# Fitting an antibody to a charged and greasy site on a UPF0102 protein

How can one binder satisfy charged side chains and greasy ones that lie side by side? Covering hydrocarbon is usually favorable, but covering a charge means stripping away its water and offering something in return. UPF0102 protein GX907_04390, from a Clostridiaceae bacterium, posed that problem with a helix mixing acidic, amide and hydrophobic residues, flanked by strands rich in aliphatic side chains and by several arginines.

The binder was an antibody Fv, numbered here sequentially along each chain. All structures and binding outcomes were computed, and none was measured.

Target sequence: MSDGELSKRELGRYIEDQAIEILNQRGYILIQRNWWLRSYGEIDIIMAKDQVVCFVEVRGRRMATCTDIYGGAAASLSAEKRRRLRNLATVWLRRNRPDATAELLAFAAEHDSSGRIVNWELIPIM

Starting Fv: VH: EVQLVQSGAEVKKPGASVKVSCKASGYPFNQLFSHWVRQAPGQGLEWMGRINIEDGETNYAQKFQGRVTMTRDTSISTAYMELSRLRSDDTAVYYCARLQLRYWGQGTLVTVSS VL: QSVLTQPPSVSEAPRQRVTISCSGSSSEFRWMTVHWYQQLPGKAPKLLIYYDDERAAGVSDRFSGSKSGTSASLAISGLQSEDEADYYCAAQMFKSQEWVFGGGTKLTVL

Co-folded model of the target and the binder:
């Protein structure tokens, strides 16, 4: 791999690092990342803002010129994925902050070919 | 691949001001904070503050409030730190750093003496 | 008082293991992630460990990090003479968002 190109893993890490920096500018502070519950799933980012623990799923997609973005931009995570994230958050809270208020969020990012985020949206997970 | 190159060493008299520059090159992190950290001879690292490169918003350590000014020029990918009313105990190496203190410049020695 | 407290010095023989502690005095410490830096004489600090336990690219697996509710640790195994350096912990304060450093620890390999 040349120094000028990011591997798929490096690109994913770079997108997450940018998401953390963007959220930090908006008052979020990182608590933990890539928390994994064996045989069940993973939470990308766990942050705090205003005494609330925020569980953030980072979703990145390559920027496209197609208008399908408008029709698909409202697409939320599947019901199964949302349920899994709620369960993961519940386990983490029980172990670390059983009395904390929690918020589940999706960080939806569009990035260019080099991985730089060009648009993003923070979406509550219901 | 990110490189931070700082301006050269300076010698100043007490009461003067110094302005240190830090030019970033490599893959740009346009939404990154630029941080400034100093280290007096034989002493530890001391965070001075940060500037948001995108909008210019600053957050200064309380110790330096009123004496430090951080600015940037996005057209040349350069951040600046100015420290006024210099005293001899401001003699230090001044570092810039980016991406939550992951990448560091080479440091700029500022000597304050009469 | 310092928010992050490190021992001023530690020493250990070559090929042995040493642990450098970083104690958080603030109630915020449980909300903070800790980073570790190596500083060789005359050089800028170099990131070793970030977000408590993640090793920076190119850093030997002899370096590892951990954190509990009131303390973080940097462990260095298989000590070599080139590990003689100053080591700093750092973290971002939750409320003020200011960065703080520990006082630094000088490692001597005897």
């Amino acid at each position: 791999m040349s120094d000028g190109e990011l591997s798929k893993r490096e690109l994913g890490r770079y997108i997450e690092d940018q998401a953390i920096e963007i959220l930090n500018q908006r008052g979020y502070i990182l608590i933990q990342r890539n928390w994994w519950l064996r045989s069940y799933g993973e939470i990308d980012i766990i942050m705090a803002k205003d005494q609330v623990v925020c569980f953030v799923e980072v979703r990145g997609r390559r920027m496209a010129t197609c208008t399908d973005i408008y029709g698909g931009a409202a697409a939320s995570l599947s019901a199964e994925k949302r349920r899994r994230l709620r369960n993961l958050a519940t386990v983490w809270l029980r172990r670390n902050r059983p009395d904390a208020t929690a918020e589940l969020l999706a960080f939806a990012a569009e990035h260019d070919s080099s991985g730089r985020i060009v648009n993003w949206e923070l979406i509550p997970i219901m | 691949e990110v490189q931070l190159v700082q301006s050269g060493a300076e010698v100043k008299k007490p009461g003067a001001s110094v302005k240190v520059s830090c030019k970033a090159s490599g893959y740009p992190f346009n939404q990154l904070f630029s941080h400034w950290v100093r280290q007096a001879p034989g002493q530890g690292l001391e965070w001075m503050g940060r500037i948001n490169i995108e909008d210019g918003e600053t957050n200064y350590a309380q110790k330096f409030q009123g004496r430090v000014t951080m600015t940037r020029d996005t057209s040349i990918s350069t951040a600046y730190m100015e420290l006024s009313r210099l005293r001899s105990d401001d003699t230090a190496v001044y570092y810039c750093a980016r991406l939550q203190l992951r990448y560091w410049g080479q440091g700029t020695l500022v000597t304050v003496s009469s | 008082q310092s928010v992050l407290t490190q021992p001023p010095s530690v020493s250990e023989a070559p090929r042995q293991r040493v642990t450098i502690s970083c104690s958080g005095s603030s109630s915020e410490f449980r909300w903070m992630t800790v980073h570790w830096y190596q500083q060789l004489p005359g050089k800028a600090p170099k990131l070793l460990i970030y977000y408590d336990d993640e090793r920076a690219a190119g850093v030997s697996d002899r370096f590892s990090g951990s954190k509990s509710g009131t303390s973080a640790s940097l462990a260095i195994s298989g000590l070599q003479s080139e590990d003689e350096a100053d080591y700093y912990c750092a973290a971002q304060m939750f409320k003020s968002q200011e960065w703080v450093f520990g006082g630094g620890t000088k490692l001597t390999v005897l």

In each round, a script mutated the best design so far, called the reference, and the variant was compared with it.

## The light-chain loops and the target's strands

Round 1 made light-chain Arg30→Asp/Glu54→Ser/Gln92→Ile. Arg30 had hydrogen-bonded to the backbone of target Asn96, close to the like charge of target Arg97. Glu54 had rested against target Arg33, and Gln92 had hydrogen-bonded to target Asn24 while touching Ile29.

The combination was predicted to impair binding and gave no reliable pose. Any relief of charge repulsion may have been outweighed by the loss of polar partners.

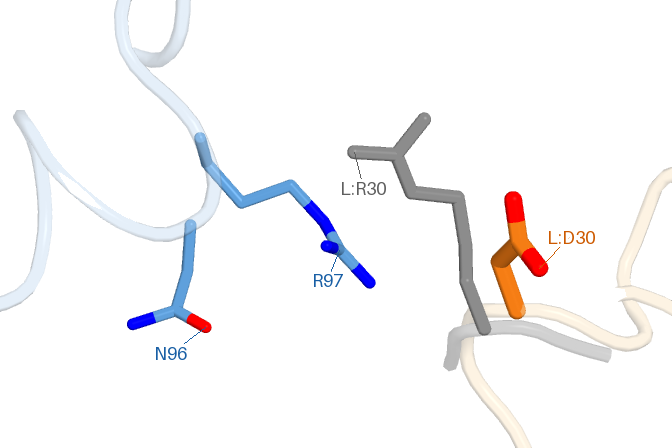
Light-chain Arg30→Asp near target Asn96 and Arg97, with the old side chain gray, the new one orange and target residues blue. Dashes in these pictures mark polar contacts in a single prediction; the text counts only contacts that most of the models share.

Round 2 replaced two aromatics, with heavy-chain Tyr27→Lys and light-chain Tyr51→Arg. The first had lain against target Tyr14, the second across target Ile20, Leu30 and Arg33.

Predicted binding was impaired, and the model could not place the variant with confidence. An arginine at 51 would face two hydrophobic residues and another positive charge, a plausible mismatch.

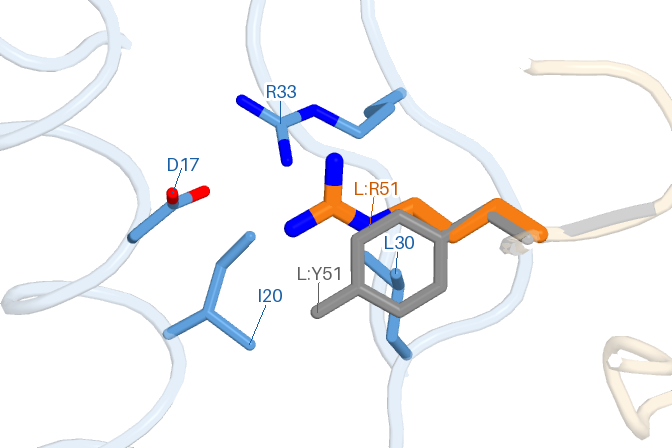
Light-chain Tyr51→Arg with target Asp17, Ile20, Leu30 and Arg33.

Round 3 combined heavy-chain Arg102→Tyr with light-chain Gln92→Thr/Phe94→Val. Arg102 had formed a salt bridge with target Asp17, Gln92 held target Asn24, and Phe94 covered target Ile29 and Ala48.

This was predicted to impair binding severely. No dependable structure emerged, but removing an ion pair while shortening two contacting side chains could have weakened several footholds at once.

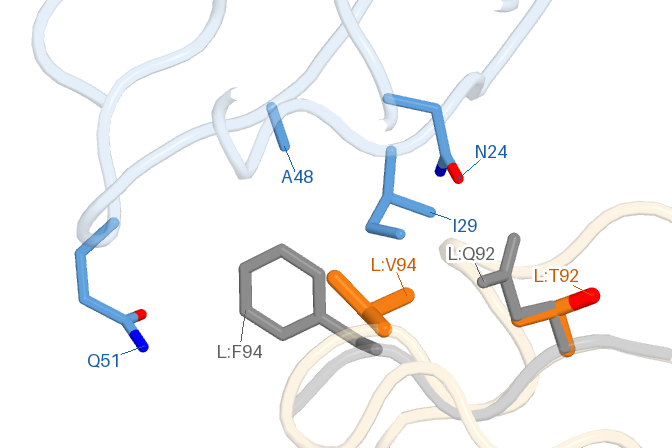
Light-chain Phe94→Val/Gln92→Thr with target Asn24, Ile29 and Ala48.

Round 4 paired heavy-chain Gln31→Phe with light-chain Glu54→Asp. Gln31 had used its backbone to hydrogen-bond to target Gln25, while Glu54 lay against target Arg33.

The pair was predicted to improve binding and became the reference. Phe31 settled on target Ile22, and Asp54 formed salt bridges with both Arg13 and Arg33 of the target. Elsewhere, heavy-chain Leu99 met target Glu21, and light-chain Thr33 left target Ile31. Added hydrophobic burial and a better-placed carboxylate may both have helped.

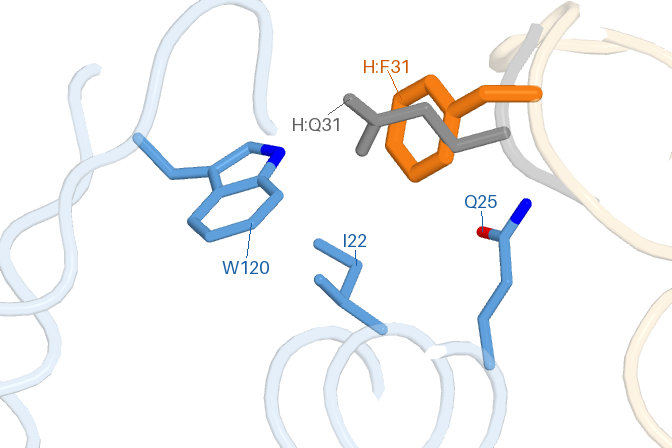
Heavy-chain Gln31→Phe with target Ile22, Gln25 and Trp120.

Round 5 tried light-chain Tyr50→Arg/Phe94→Ile. Tyr50, a framework residue, had only grazed target Asp17, and Phe94 sat on target Ile29 and Ala48.

The mutations were predicted to impair binding greatly, leaving the pose uncertain. As with valine earlier, a branched side chain may have been a poor substitute for the broad ring at 94, although neither was tested alone.

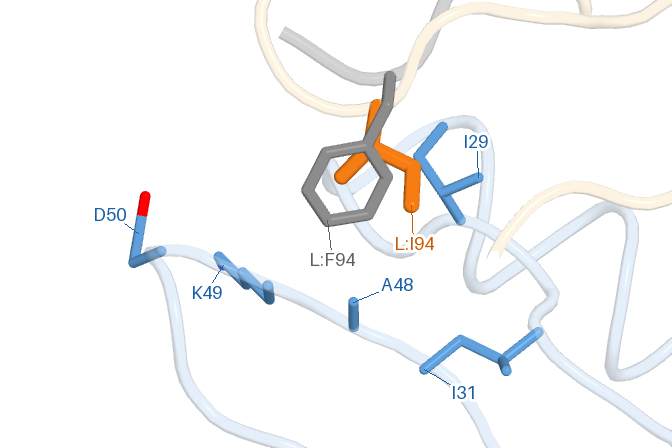
Light-chain Phe94→Ile with target Ile29, Ile31 and Ala48.

## The heavy-chain loops along the helix

Round 6 made heavy-chain Pro28→Trp/Phe31→Thr/Gln100→Asp. Pro28 had touched target Arg116, and Phe31 target Ile22. Gln100 had lain against target Glu21, hydrogen-bonding to it through its own backbone.

Predicted binding was badly impaired, with no trustworthy pose. Aspartate beside Glu21 would bring two negative charges together, and threonine would give up much of the hydrophobic cover at 31.

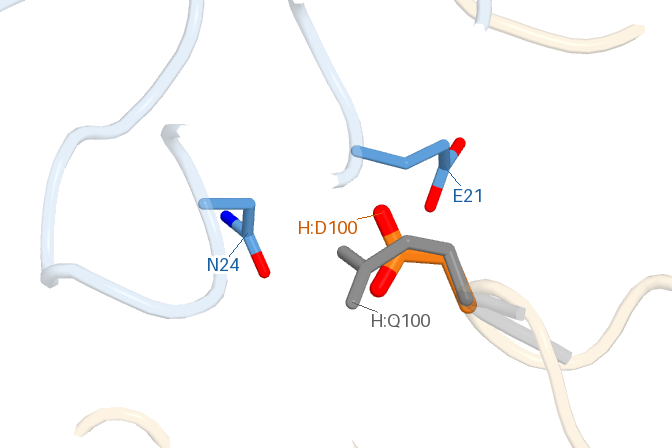
Heavy-chain Gln100→Asp with target Glu21 and Asn24.

Round 7 introduced heavy-chain Asn30→Thr/Phe33→Leu/Gln100→Thr. Asn30 had no consistent partner, Phe33 leaned on target Gln25, and Gln100 sat against target Glu21.

These mutations were predicted to improve binding, and all three were carried forward. Thr30 still made no lasting contact, Leu33 stayed on Gln25, and Thr100 hydrogen-bonded to Glu21, though heavy-chain Asn52 lost a hydrogen bond to Gln25. Smaller side chains may have fitted the helix more comfortably, but the contacts did not clearly explain the gain.

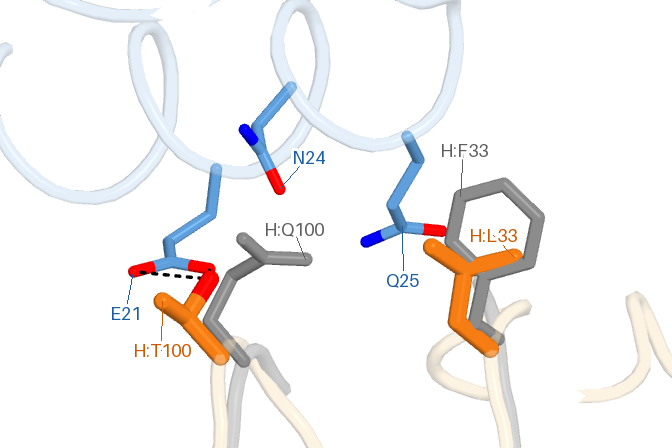
Heavy-chain Gln100→Thr/Phe33→Leu with target Glu21, Asn24 and Gln25.

Round 8 stayed in the first heavy-chain loop, with Pro28→Arg/Leu32→Ile/Leu33→Tyr. The proline had contacted target Arg116, and both leucines target Gln25.

A large impairment of binding was predicted, and no clear pose was found. Arg28 could have repelled Arg116, while the altered shapes at 32 and 33 could have crowded the helix.

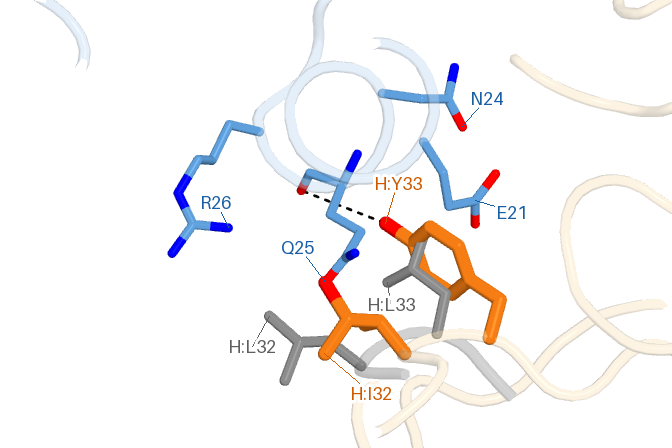
Heavy-chain Leu33→Tyr/Leu32→Ile with target Glu21, Asn24, Gln25 and Arg26.

Round 9 joined heavy-chain Tyr27→Ser/Thr100→Asn to light-chain Gln92→Arg. Tyr27 by then hydrogen-bonded to target Gln18 and touched Arg116. Thr100 bonded to target Glu21, and Gln92 to target Asn24, beside Ile29.

The set was predicted to impair binding sharply. Without a credible pose the cause stayed open, though a long, charged arginine might have fitted poorly where the neutral amide had been.

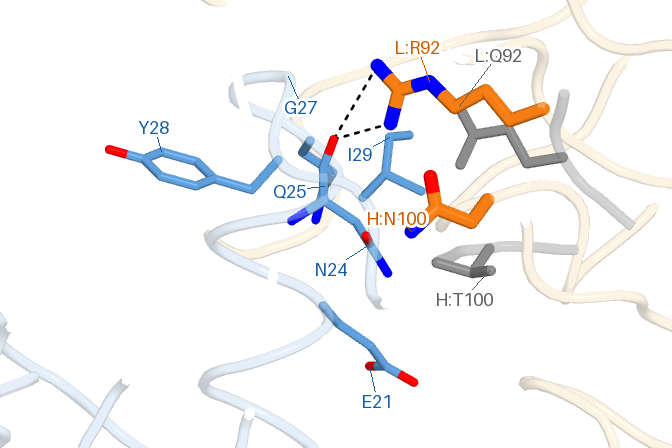
Light-chain Gln92→Arg and heavy-chain Thr100→Asn with target Glu21, Asn24 and Ile29.

Round 10 made heavy-chain Tyr27→Pro/Thr100→Ile, replacing the hydrogen-bond partners of target Gln18 and Glu21, respectively.

Binding was predicted to be essentially unchanged, so the reference stayed. Pro27 made no persistent contact, and Ile100 simply rested against Glu21. Unless the two effects canceled, neither hydrogen bond was essential. Threonine and isoleucine both branch next to the backbone, so shape may have mattered more than polarity at 100.

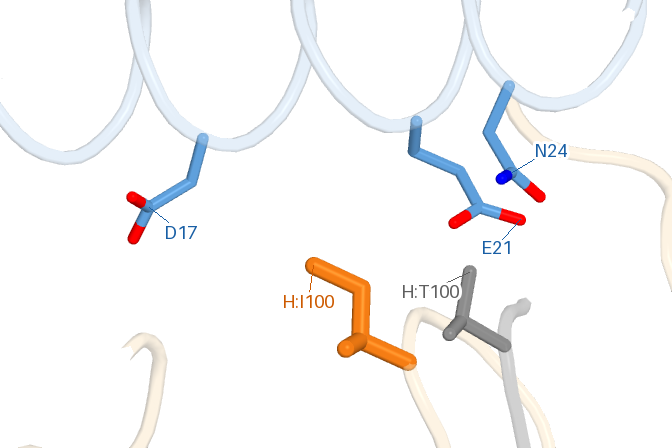
Heavy-chain Thr100→Ile with target Asp17, Glu21 and Asn24.

## Around the target's Asp17, Glu21 and Ile22

Round 11 paired heavy-chain Leu99→Lys with light-chain Tyr50→Trp. Leu99 had pressed against target Glu21, and Tyr50 now both touched and hydrogen-bonded to target Asp17.

The pair was predicted to impair binding strongly and could not be reliably positioned. Lysine near glutamate looks attractive, but it needs room to form an ion pair. Tryptophan, meanwhile, added bulk and removed the tyrosine hydroxyl.

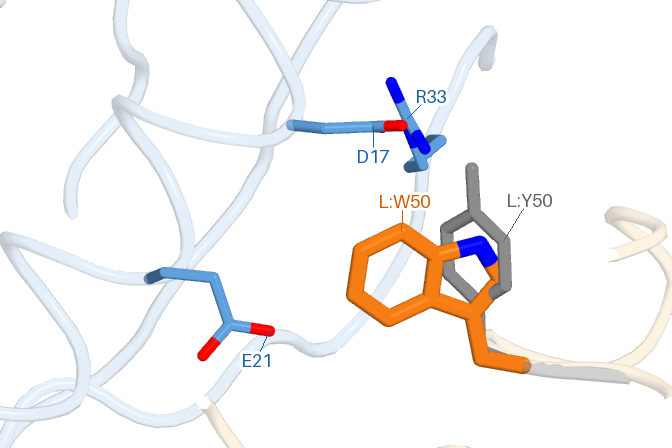
Light-chain Tyr50→Trp with target Asp17, Glu21 and Arg33.

Round 12 combined heavy-chain Leu99→Lys with light-chain Arg30→Glu/Tyr50→Leu. Leu99 and Tyr50 had the same partners as before, while Arg30 only brushed target Asn96.

Here too, predicted binding was heavily impaired and the pose unresolved. Both rounds had added Lys99 and removed Tyr50, so either change, or both, could have been responsible.

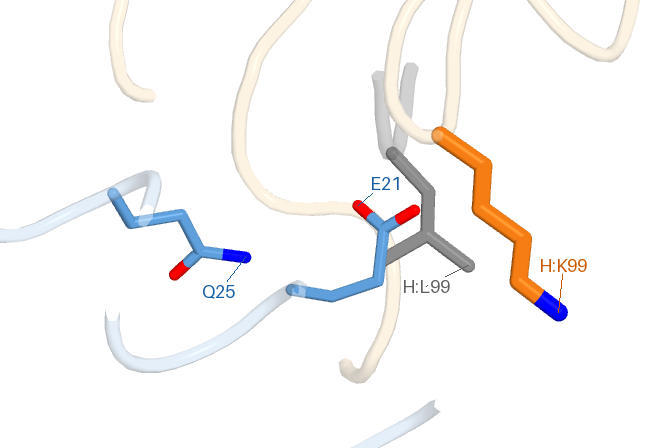
Heavy-chain Leu99→Lys with target Glu21 and Gln25.

Round 13 made heavy-chain Phe29→Tyr and light-chain Tyr51→Met/Gln92→Leu. Phe29 had contacted target Ile22, Tyr51 had spanned target Ile20, Leu30 and Arg33, and Gln92 had bonded to target Asn24.

The trio was predicted to impair binding substantially, with no convincing pose. Methionine lacks a flat ring, leucine cannot replace an amide's hydrogen bond, and a hydroxyl near Ile22 might have been buried without a partner.

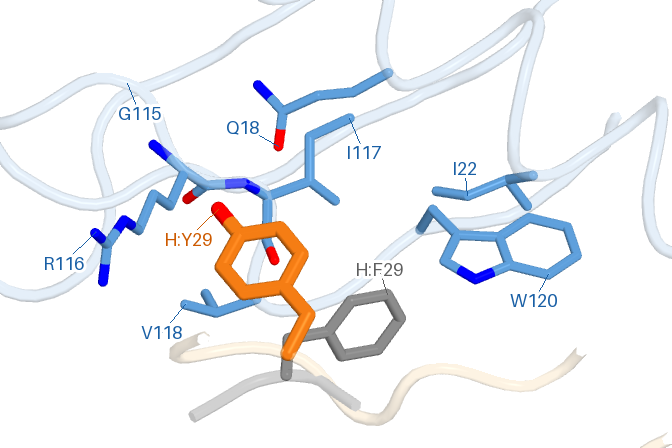
Heavy-chain Phe29→Tyr with target Gln18, Ile22, Arg116 and Trp120.

Round 14 shortened two residues, with heavy-chain Glu54→Asp/Leu99→Gly. This Glu54 had no regular target contact, whereas Leu99 lay against target Glu21.

The change was predicted to improve binding greatly and gave the new reference. Asp54 remained without a steady partner, and Gly99 scarcely reached Glu21. The gains appeared elsewhere on the heavy chain, where Glu1 paired with target Arg116 and Thr30 touched and hydrogen-bonded to target Gln18. Removing the leucine may have let the loops settle against the helix, which would also fit the poor showing of lysine, but glycine was never tested alone.

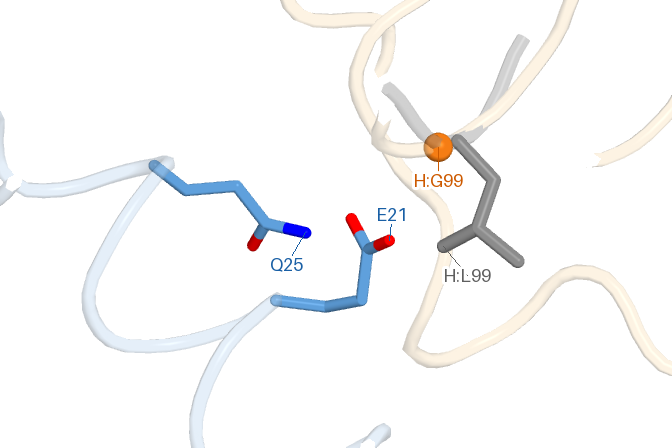
Heavy-chain Leu99→Gly with target Glu21 and Gln25.

## The flanks of the helix

Round 15 combined heavy-chain Leu32→Phe/Ile53→Thr with light-chain Tyr51→Phe. Leu32 had touched target Gln25, Ile53 had no stable contact, and Tyr51 covered target Ile20, Leu30 and Arg33.

The mutations were predicted to improve binding and were kept. Phe32 spread across target Gln18, Glu21 and Ile22, and Thr53 hydrogen-bonded to Gln25 through both backbone and side chain. Phe51 retained the tyrosine's partners, suggesting that the hydroxyl was dispensable.

On the heavy chain, Pro28 regained target Arg116, and Phe31 regained Ile22 and a backbone bond to Gln25, while the recent Glu1 and Thr30 contacts with Arg116 and Gln18 disappeared. A closer fit around Ile22 and Gln25 probably outweighed those losses.

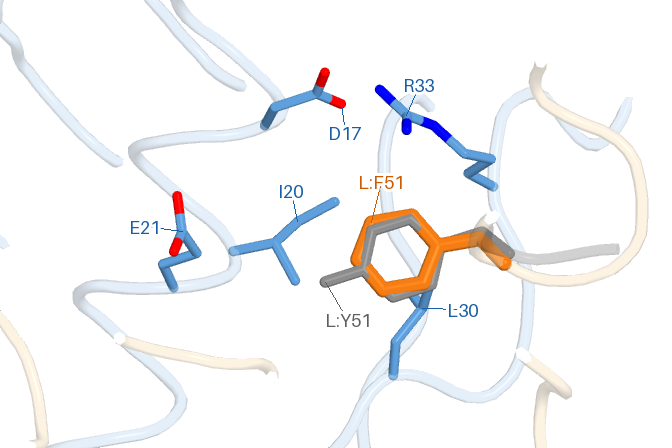
Light-chain Tyr51→Phe with target Ile20, Leu30 and Arg33.

## What this target wants from a binder

The round 15 design was the best overall, with a confidently modeled interface and predicted binding far better than at the start.

Final Fv: VH: EVQLVQSGAEVKKPGASVKVSCKASGYPFTFFLSHWVRQAPGQGLEWMGRINTDDGETNYAQKFQGRVTMTRDTSISTAYMELSRLRSDDTAVYYCARGTLRYWGQGTLVTVSS VL: QSVLTQPPSVSEAPRQRVTISCSGSSSEFRWMTVHWYQQLPGKAPKLLIYFDDDRAAGVSDRFSGSKSGTSASLAISGLQSEDEADYYCAAQMFKSQEWVFGGGTKLTVL

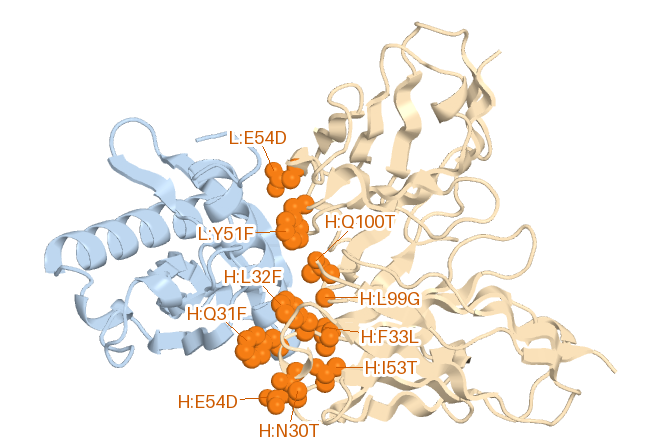
The final complex, with the target pale blue, the binder pale orange and side chains that differ from the start shown as orange spheres.

The predictions favored aromatic rings on the hydrophobic patches. Heavy-chain Phe31 covered target Ile22 and the stretch from Ile117 to Trp120, with Phe32 alongside on the helix. On the light chain, Phe51 covered target Ile20 and Leu30, Phe94 covered Ile29, Ile31 and Ala48, and Trp31 reached Ile31 and Trp92.

They also favored well-placed opposite charges. Heavy-chain Arg98 and Arg102 paired with target Glu21 and Asp17, heavy-chain Asp54 with target Arg26, and light-chain Asp54 with target Arg13 and Arg33. Neutral hydrogen bonds completed the interface, from light-chain Tyr50 to target Asp17, light-chain Gln92 to target Asn24, and heavy-chain Asn52 and Thr53 to target Gln25. Near target Glu21, the preference was for little bulk at heavy-chain 99 and a compact, branched residue at 100.

Since mutations always came in groups, the warnings are inferences. The predictions argued against replacing light-chain Tyr50, Gln92 or Phe94, losing the ring at light-chain 51, putting lysine at heavy-chain 99, or setting like charges against target Glu21, Arg33 or Arg116.